A glutamate in a loop of the target, an SmpA/OmlA family protein from Pseudomonadota, stands out at this binding site: the starting nanobody surrounds it with framework and CDR3 side chains. Every structure and outcome here is computed, and none rests on a measured affinity.

Target sequence: MRIEPFFAAVLLSACGAAENLQQATTMDMIERQVRMPKEALALTRYSRFYTAAKSGEVIGTYVASAHNDLPVGQRRWVKDIYHLPAIDDGGCFIVNVIFDPKTNRVTQAFCNGVA

Starting nanobody: QVQLQESGGGLVQAGGSLRLSCAASGSSISGYTMGWYRQAPGKQRELLASISSKGRTPYADSVKDRFTISRDNAKNTVYLQINSLKPEDTAVYYCNSLRQLGPSDSESYWGQGTQVTVSS

A model of the two together, with the target as the first chain:
Amino acid sequence: MRIEPFFAAVLLSACGAAENLQQATTMDMIERQVRMPKEALALTRYSRFYTAAKSGEVIGTYVASAHNDLPVGQRRWVKDIYHLPAIDDGGCFIVNVIFDPKTNRVTQAFCNGVA
Amino acid sequence: QVQLQESGGGLVQAGGSLRLSCAASGSSISGYTMGWYRQAPGKQRELLASISSKGRTPYADSVKDRFTISRDNAKNTVYLQINSLKPEDTAVYYCNSLRQLGPSDSESYWGQGTQVTVSS
Repeated sequence: MRIEPFFAAVLLSACGAAENLQQATTMDMIERQVRMPKEALALTRYSRFYTAAKSGEVIGTYVASAHNDLPVGQRRWVKDIYHLPAIDDGGCFIVNVIFDPKTNRVTQAFCNGVA
Repeated sequence: QVQLQESGGGLVQAGGSLRLSCAASGSSISGYTMGWYRQAPGKQRELLASISSKGRTPYADSVKDRFTISRDNAKNTVYLQINSLKPEDTAVYYCNSLRQLGPSDSESYWGQGTQVTVSS
């Protein structure tokens, strides 16, 4: 009984979906717990970019406008930190988020600004 | 401590203009990112414009090309010029001063707001 060819095609789709699902699960976990700075807009008012850093932390950069063809309210996992929005300054138009996957906690959420 | 006082709001017809002022006291605003926000009844507060200590002036897309933020350090005052006003611009407008001292350490002050009402 040879019934595995269709299952193998489904597995290939599932492998791609599993990779995207892991990223989506991570972003969902961040977005359920992140406390936006009081001066920032609500989370959904940002185009939201994420990646994993070499340290293992997940870095989020949120932009209060459409950015790199990502509409406000949408999110995207990018290749590496060099593909995050590289915006100096701008105050709470830019929000930075740091997530530690070892503890499953957002450890920082802060506006761009002057130190 | 920084204390902020907004002024310049009022009733205006659609297509009109207003200049909002935010006078600061207690400390110089030169080290702060200054921002203008608004909140309409039943809506979340919106960030409209900011001006950094370095002079960068980002704007929300909804007000880009109609609103202009500026600062006058000699008067310790920030302005928002609001042109081509629409009924949907009706809100209380707030000034904010923000200094980010570290990722978990911020200093933020708000004014009490000024009402802008745009009639159709």

Numbering runs sequentially along each chain, without an antibody scheme. The glutamate is target E39, contacted by binder Y37, L98, S108 and W110. Binder L47, S50 and P58 gather around target F93, while binder S52 and R56 meet the target's acidic pair, D88 and D89.

Is binding diminished in the P58R, G102N mutant? Yes, greatly, by prediction. In the starting binder, P58 in CDR2 rests on target G90 and F93, while G102 in CDR3 has no stable partner. The mutant cannot be placed reliably on the target, and neither substitution can be singled out.

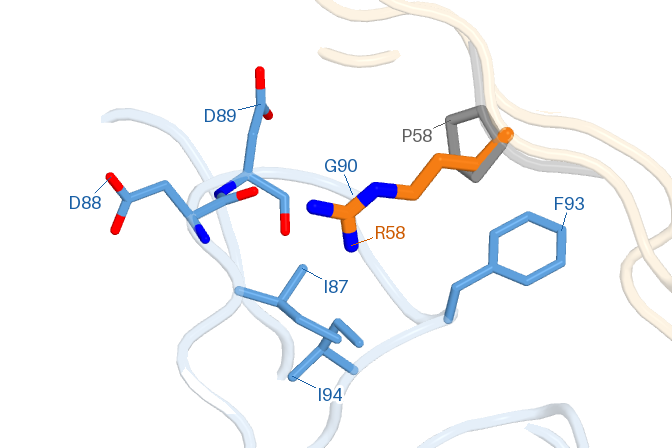
P58R is overlaid on the earlier pose near target D89, G90 and F93, with the old side chain gray, the new one orange and target residues blue. The close-ups each come from a single predicted structure, whose polar contacts are dashed; the text follows the consensus of the predictions, so the two can differ.

If we introduce S104K, does binding go down? Yes, predicted binding drops sharply. Binder S104 in CDR3 only grazes target Q108, so its contacts do little to explain why the lysine mutant finds no convincing fit.

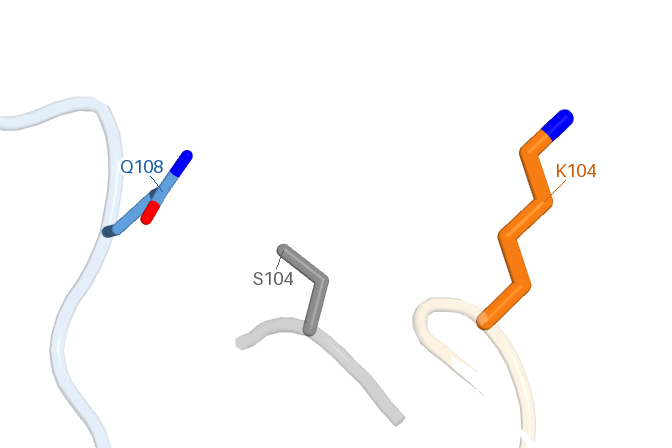
S104K is overlaid on the earlier pose beside target Q108.

Good or bad for binding: L98Y? Neither, by prediction. At this CDR3 position, tyrosine lies against target E39 and C111 just as leucine does, which suggests there is room for a ring. The starting design remains the running best.

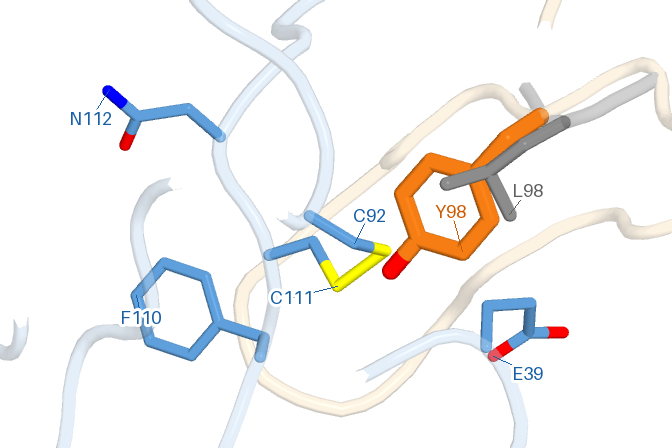
L98Y is shown with target E39, C92 and C111.

Are G31T, P58R and L98Y worth making together? Probably, as a gain in binding is predicted. Binder T31 in CDR1 brushes target A115, where glycine had no stable contact. Binder R58 keeps proline's contacts with target G90 and F93 and adds I87, while binder Y98 now hydrogen-bonds to the backbone of target C111.

Elsewhere, binder S50 and Q100 gain hydrogen bonds to the target backbone at G90 and G113, respectively. Binder S52 loses its bond to target D89, and binder P103 leaves target F110. The credit belongs to the combination, which becomes the running best.

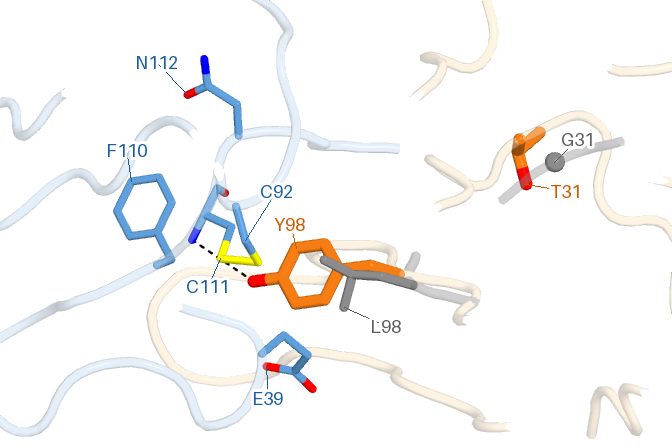
L98Y and G31T are shown with target E39, F110 and C111.

Do Y59W, N96I and R99V diminish binding? Yes, a large loss is predicted. Binder Y59 and N96 only skim target F93 and E39, respectively, and binder R99 leans on target A115. No dependable complex emerges, and the three effects cannot be separated.

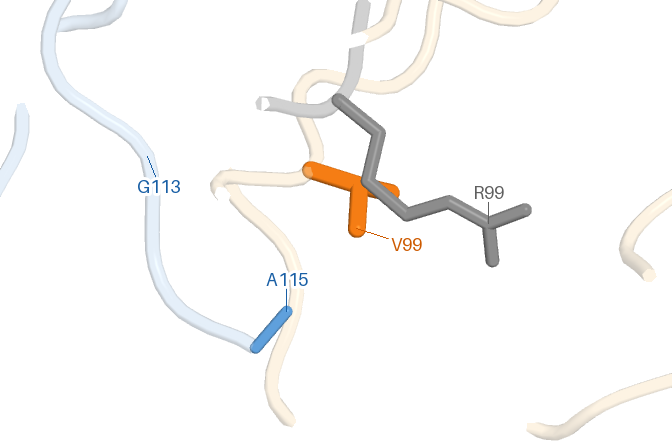
R99V is shown near target G113 and A115.

If we introduce Y98I, does binding go down? Yes, it falls steeply in the prediction, with no reliable pose. Binder Y98 presses against target E39 and bonds to the C111 backbone. Isoleucine has neither ring nor hydroxyl, but nor does the tolerated leucine, so its branching close to the main chain may be part of the trouble.

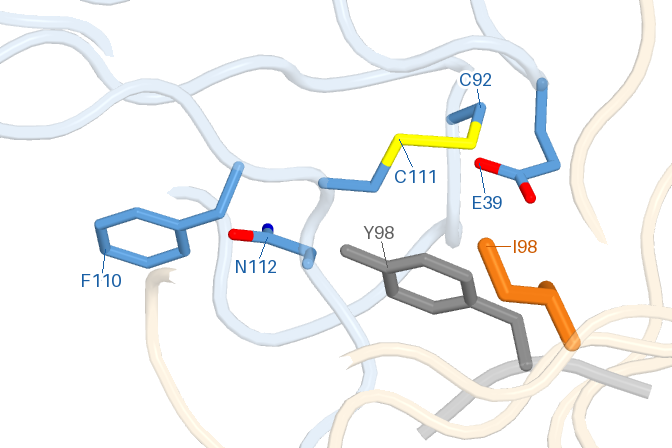
Y98I is shown among target E39, C92 and C111.

Good or bad for binding: R99P? Very bad, by prediction. Binder R99 touches target A115, whereas the proline mutant has no trustworthy placement. Proline restricts the backbone and may distort CDR3 between Y98 and Q100, both of which hydrogen-bond to the target.

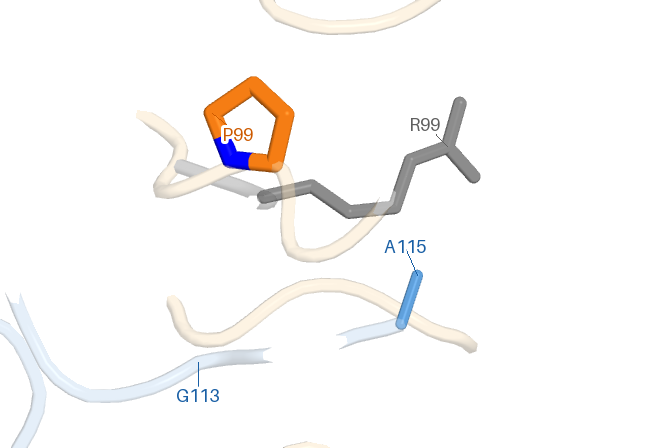
R99P is overlaid on the earlier pose near target G113 and A115.

Is the combination of S50V, Y98D and R99E worth it? Probably not, as binding is predicted to fall heavily. It alters side chains facing target F93, E39 and A115, respectively, and no clear binding mode remains. New negative charges may suit this acidic site poorly, though valine also removes the hydroxyl that bonds to target G90.

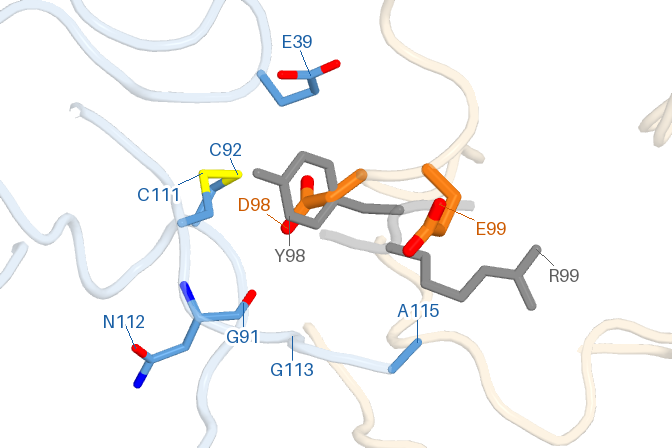
Y98D and R99E are overlaid on the earlier pose near target E39, C111 and A115.

Is binding diminished in the R58K, Y98F, R99Y mutant? Yes, severely, by prediction, and its pose is uncertain. Lysine keeps the charge but lacks arginine's flat end group for packing near target F93. Phenylalanine cannot offer a side-chain hydrogen bond to target C111, and tyrosine replaces the arginine beside target A115. Any of these could matter.

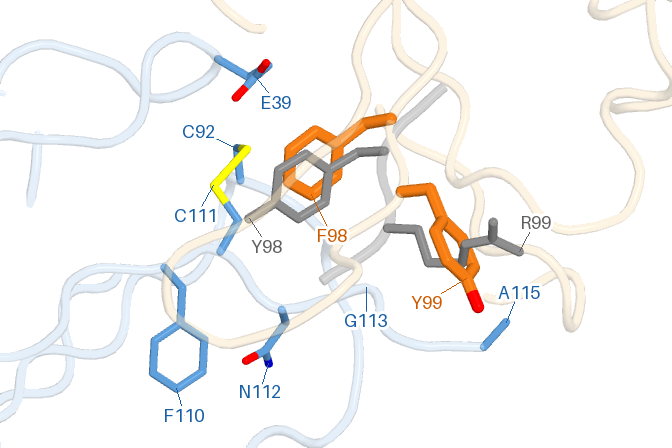
Y98F and R99Y are shown with target E39, C111 and A115.

If we introduce G102N alone, does binding go down? No, predicted binding goes up. Neither residue holds a steady contact with the target, so the effect is probably indirect, perhaps through a less flexible CDR3. Binder R56 gains a salt bridge to target D88, binder Y98 reaches target C92, and binder P103 returns to target F110.

G102N joins the running best. Both substitutions of the first mutant are now carried forward, which suggests that their effect depends on the surrounding sequence.

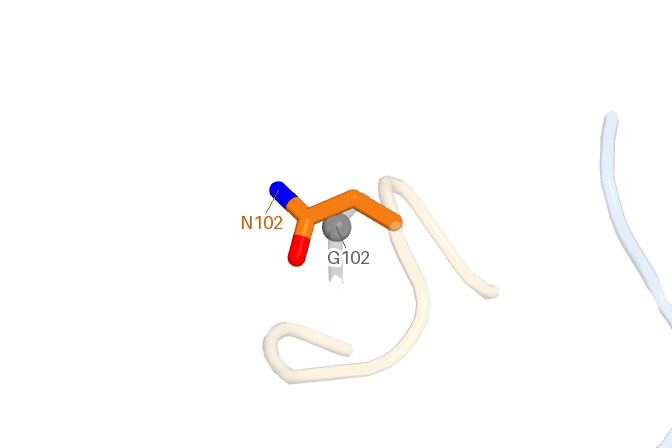
G102N is shown with no target residue close enough to draw.

Good or bad for binding: Q100F? Bad, with a large predicted loss and no settled pose. Binder Q100 lies against target F110 and V114 and pairs its backbone with that of G113. A bulky, rigid ring may keep the two backbones from meeting.

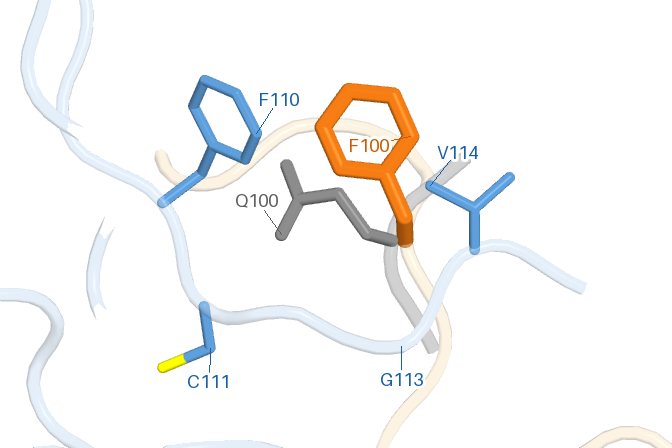
Q100F is overlaid on the earlier pose near target F110, G113 and V114.

Are S50A and P103V worth making? Probably, since stronger binding is predicted. Binder A50 gives up serine's hydrogen bond to target G90 but stays against F93, and binder V103 covers target Q108 and F110 as proline did. Small nonpolar side chains plausibly suit these aromatic surfaces, but no new contact explains the gain. Both substitutions enter the running best, their shares unknown.

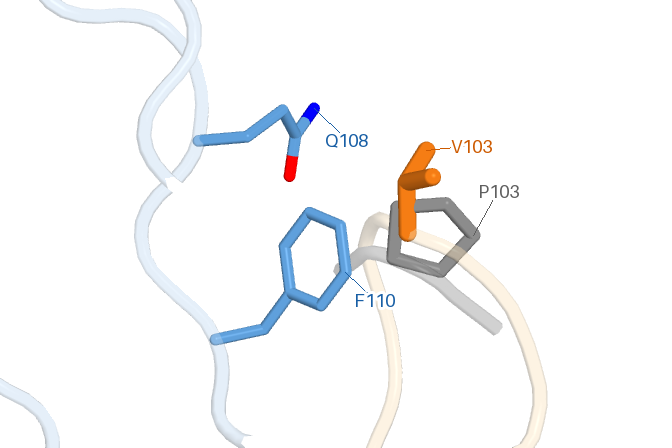
P103V is shown beside target Q108 and F110.

Do T33N, R58K and S108T diminish binding? Yes, predicted binding is far weaker, without a credible pose. Binder T33 in CDR1 lightly touches target G91 and G113, binder R58 sits on target G90 and F93, and binder S108 hydrogen-bonds to target E39. Each substitution looks mild, but together they reach several parts of the interface.

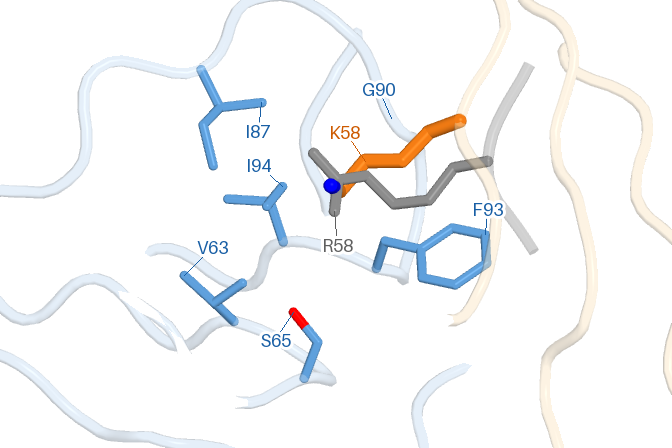
R58K is shown near target I87, G90 and F93.

If we introduce N96D, Y98F and S108R, does binding go down? Yes, it plunges in the prediction, and no reliable complex is found. All three binder positions adjoin target E39. Aspartate may repel it, arginine may be too large for serine's place despite its complementary charge, and phenylalanine lacks tyrosine's hydroxyl.

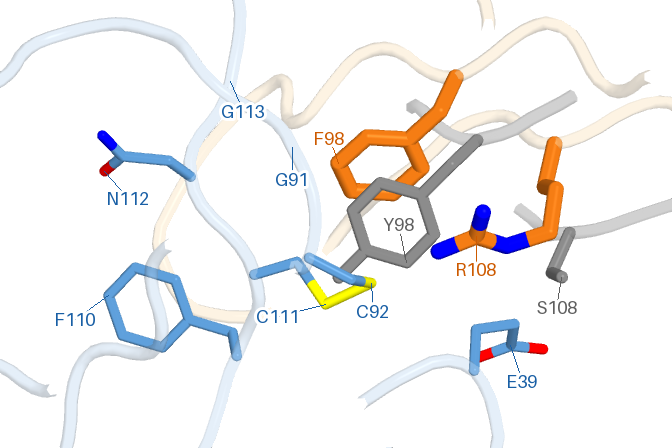
Y98F and S108R are shown with target E39, C92 and C111.

Good or bad for binding: R58D? Bad, by a wide predicted margin. Binder D58 retains target F93 but loses G90. Binder S52 regains target D89, yet CDR3 loses its hydrogen bonds to target C111 and G113 and its contact with A115. A short, negative side chain near the target's acidic loop may shift the whole nanobody.

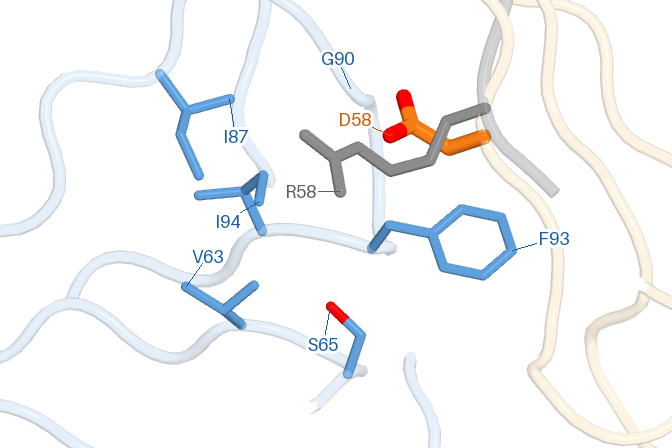
R58D is shown near target I87, G90 and F93.

Is A50S with R58A worth it? Probably not, as binding is predicted to fall. Binder S50 restores the hydrogen bond to target G90, while binder A58 touches target F93 but no longer reaches G90. Binder S52 also settles against target D89. The loss is milder than with R58D, consistent with both reach and charge mattering, although A50S clouds the comparison.

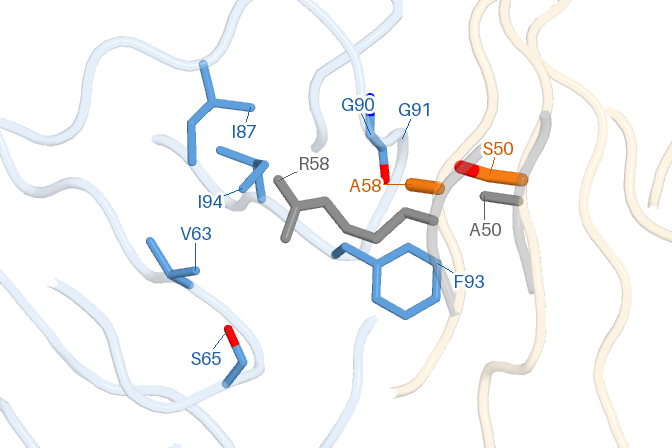
R58A and A50S are shown with target G90, G91 and F93.

The overall best design carries G31T, S50A, P58R, L98Y, G102N and P103V. It is predicted to bind far better than the start, with a confidently modelled interface.

Final nanobody: QVQLQESGGGLVQAGGSLRLSCAASGSSISTYTMGWYRQAPGKQRELLAAISSKGRTRYADSVKDRFTISRDNAKNTVYLQINSLKPEDTAVYYCNSYRQLNVSDSESYWGQGTQVTVSS

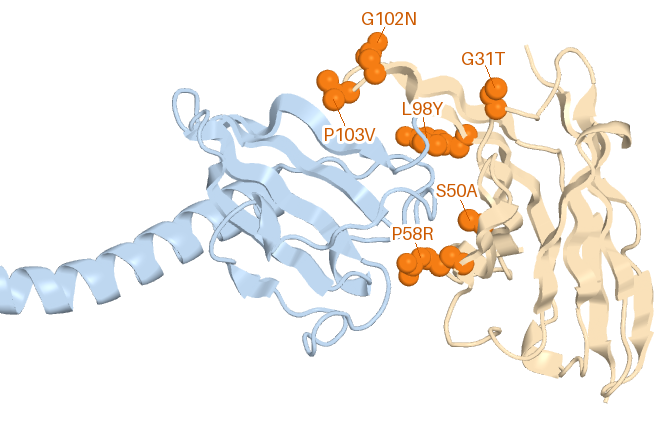
The final complex shows the target in pale blue and the binder in pale orange, with side chains that differ from the start as orange spheres.

The predictions favor a binder that encloses target E39 with aromatic side chains at 37, 98 and 110 and a small hydrogen-bonding serine at 108. Around target F93, they favor leucine at binder position 47, a small residue at 50 and arginine at 58, with binder R56 forming salt bridges to target D88 and D89. Along the target's C-terminal stretch, binder Y98 and Q100 bond to the backbone, binder R99 meets target A115, and a compact nonpolar residue at 103 covers target Q108 and F110.

The clearest things to avoid, each predicted to be costly alone, are aspartate at binder position 58, isoleucine at 98, proline at 99, phenylalanine at 100 and lysine at 104. R58K and Y98F appear only in combinations, so the case against them is less certain.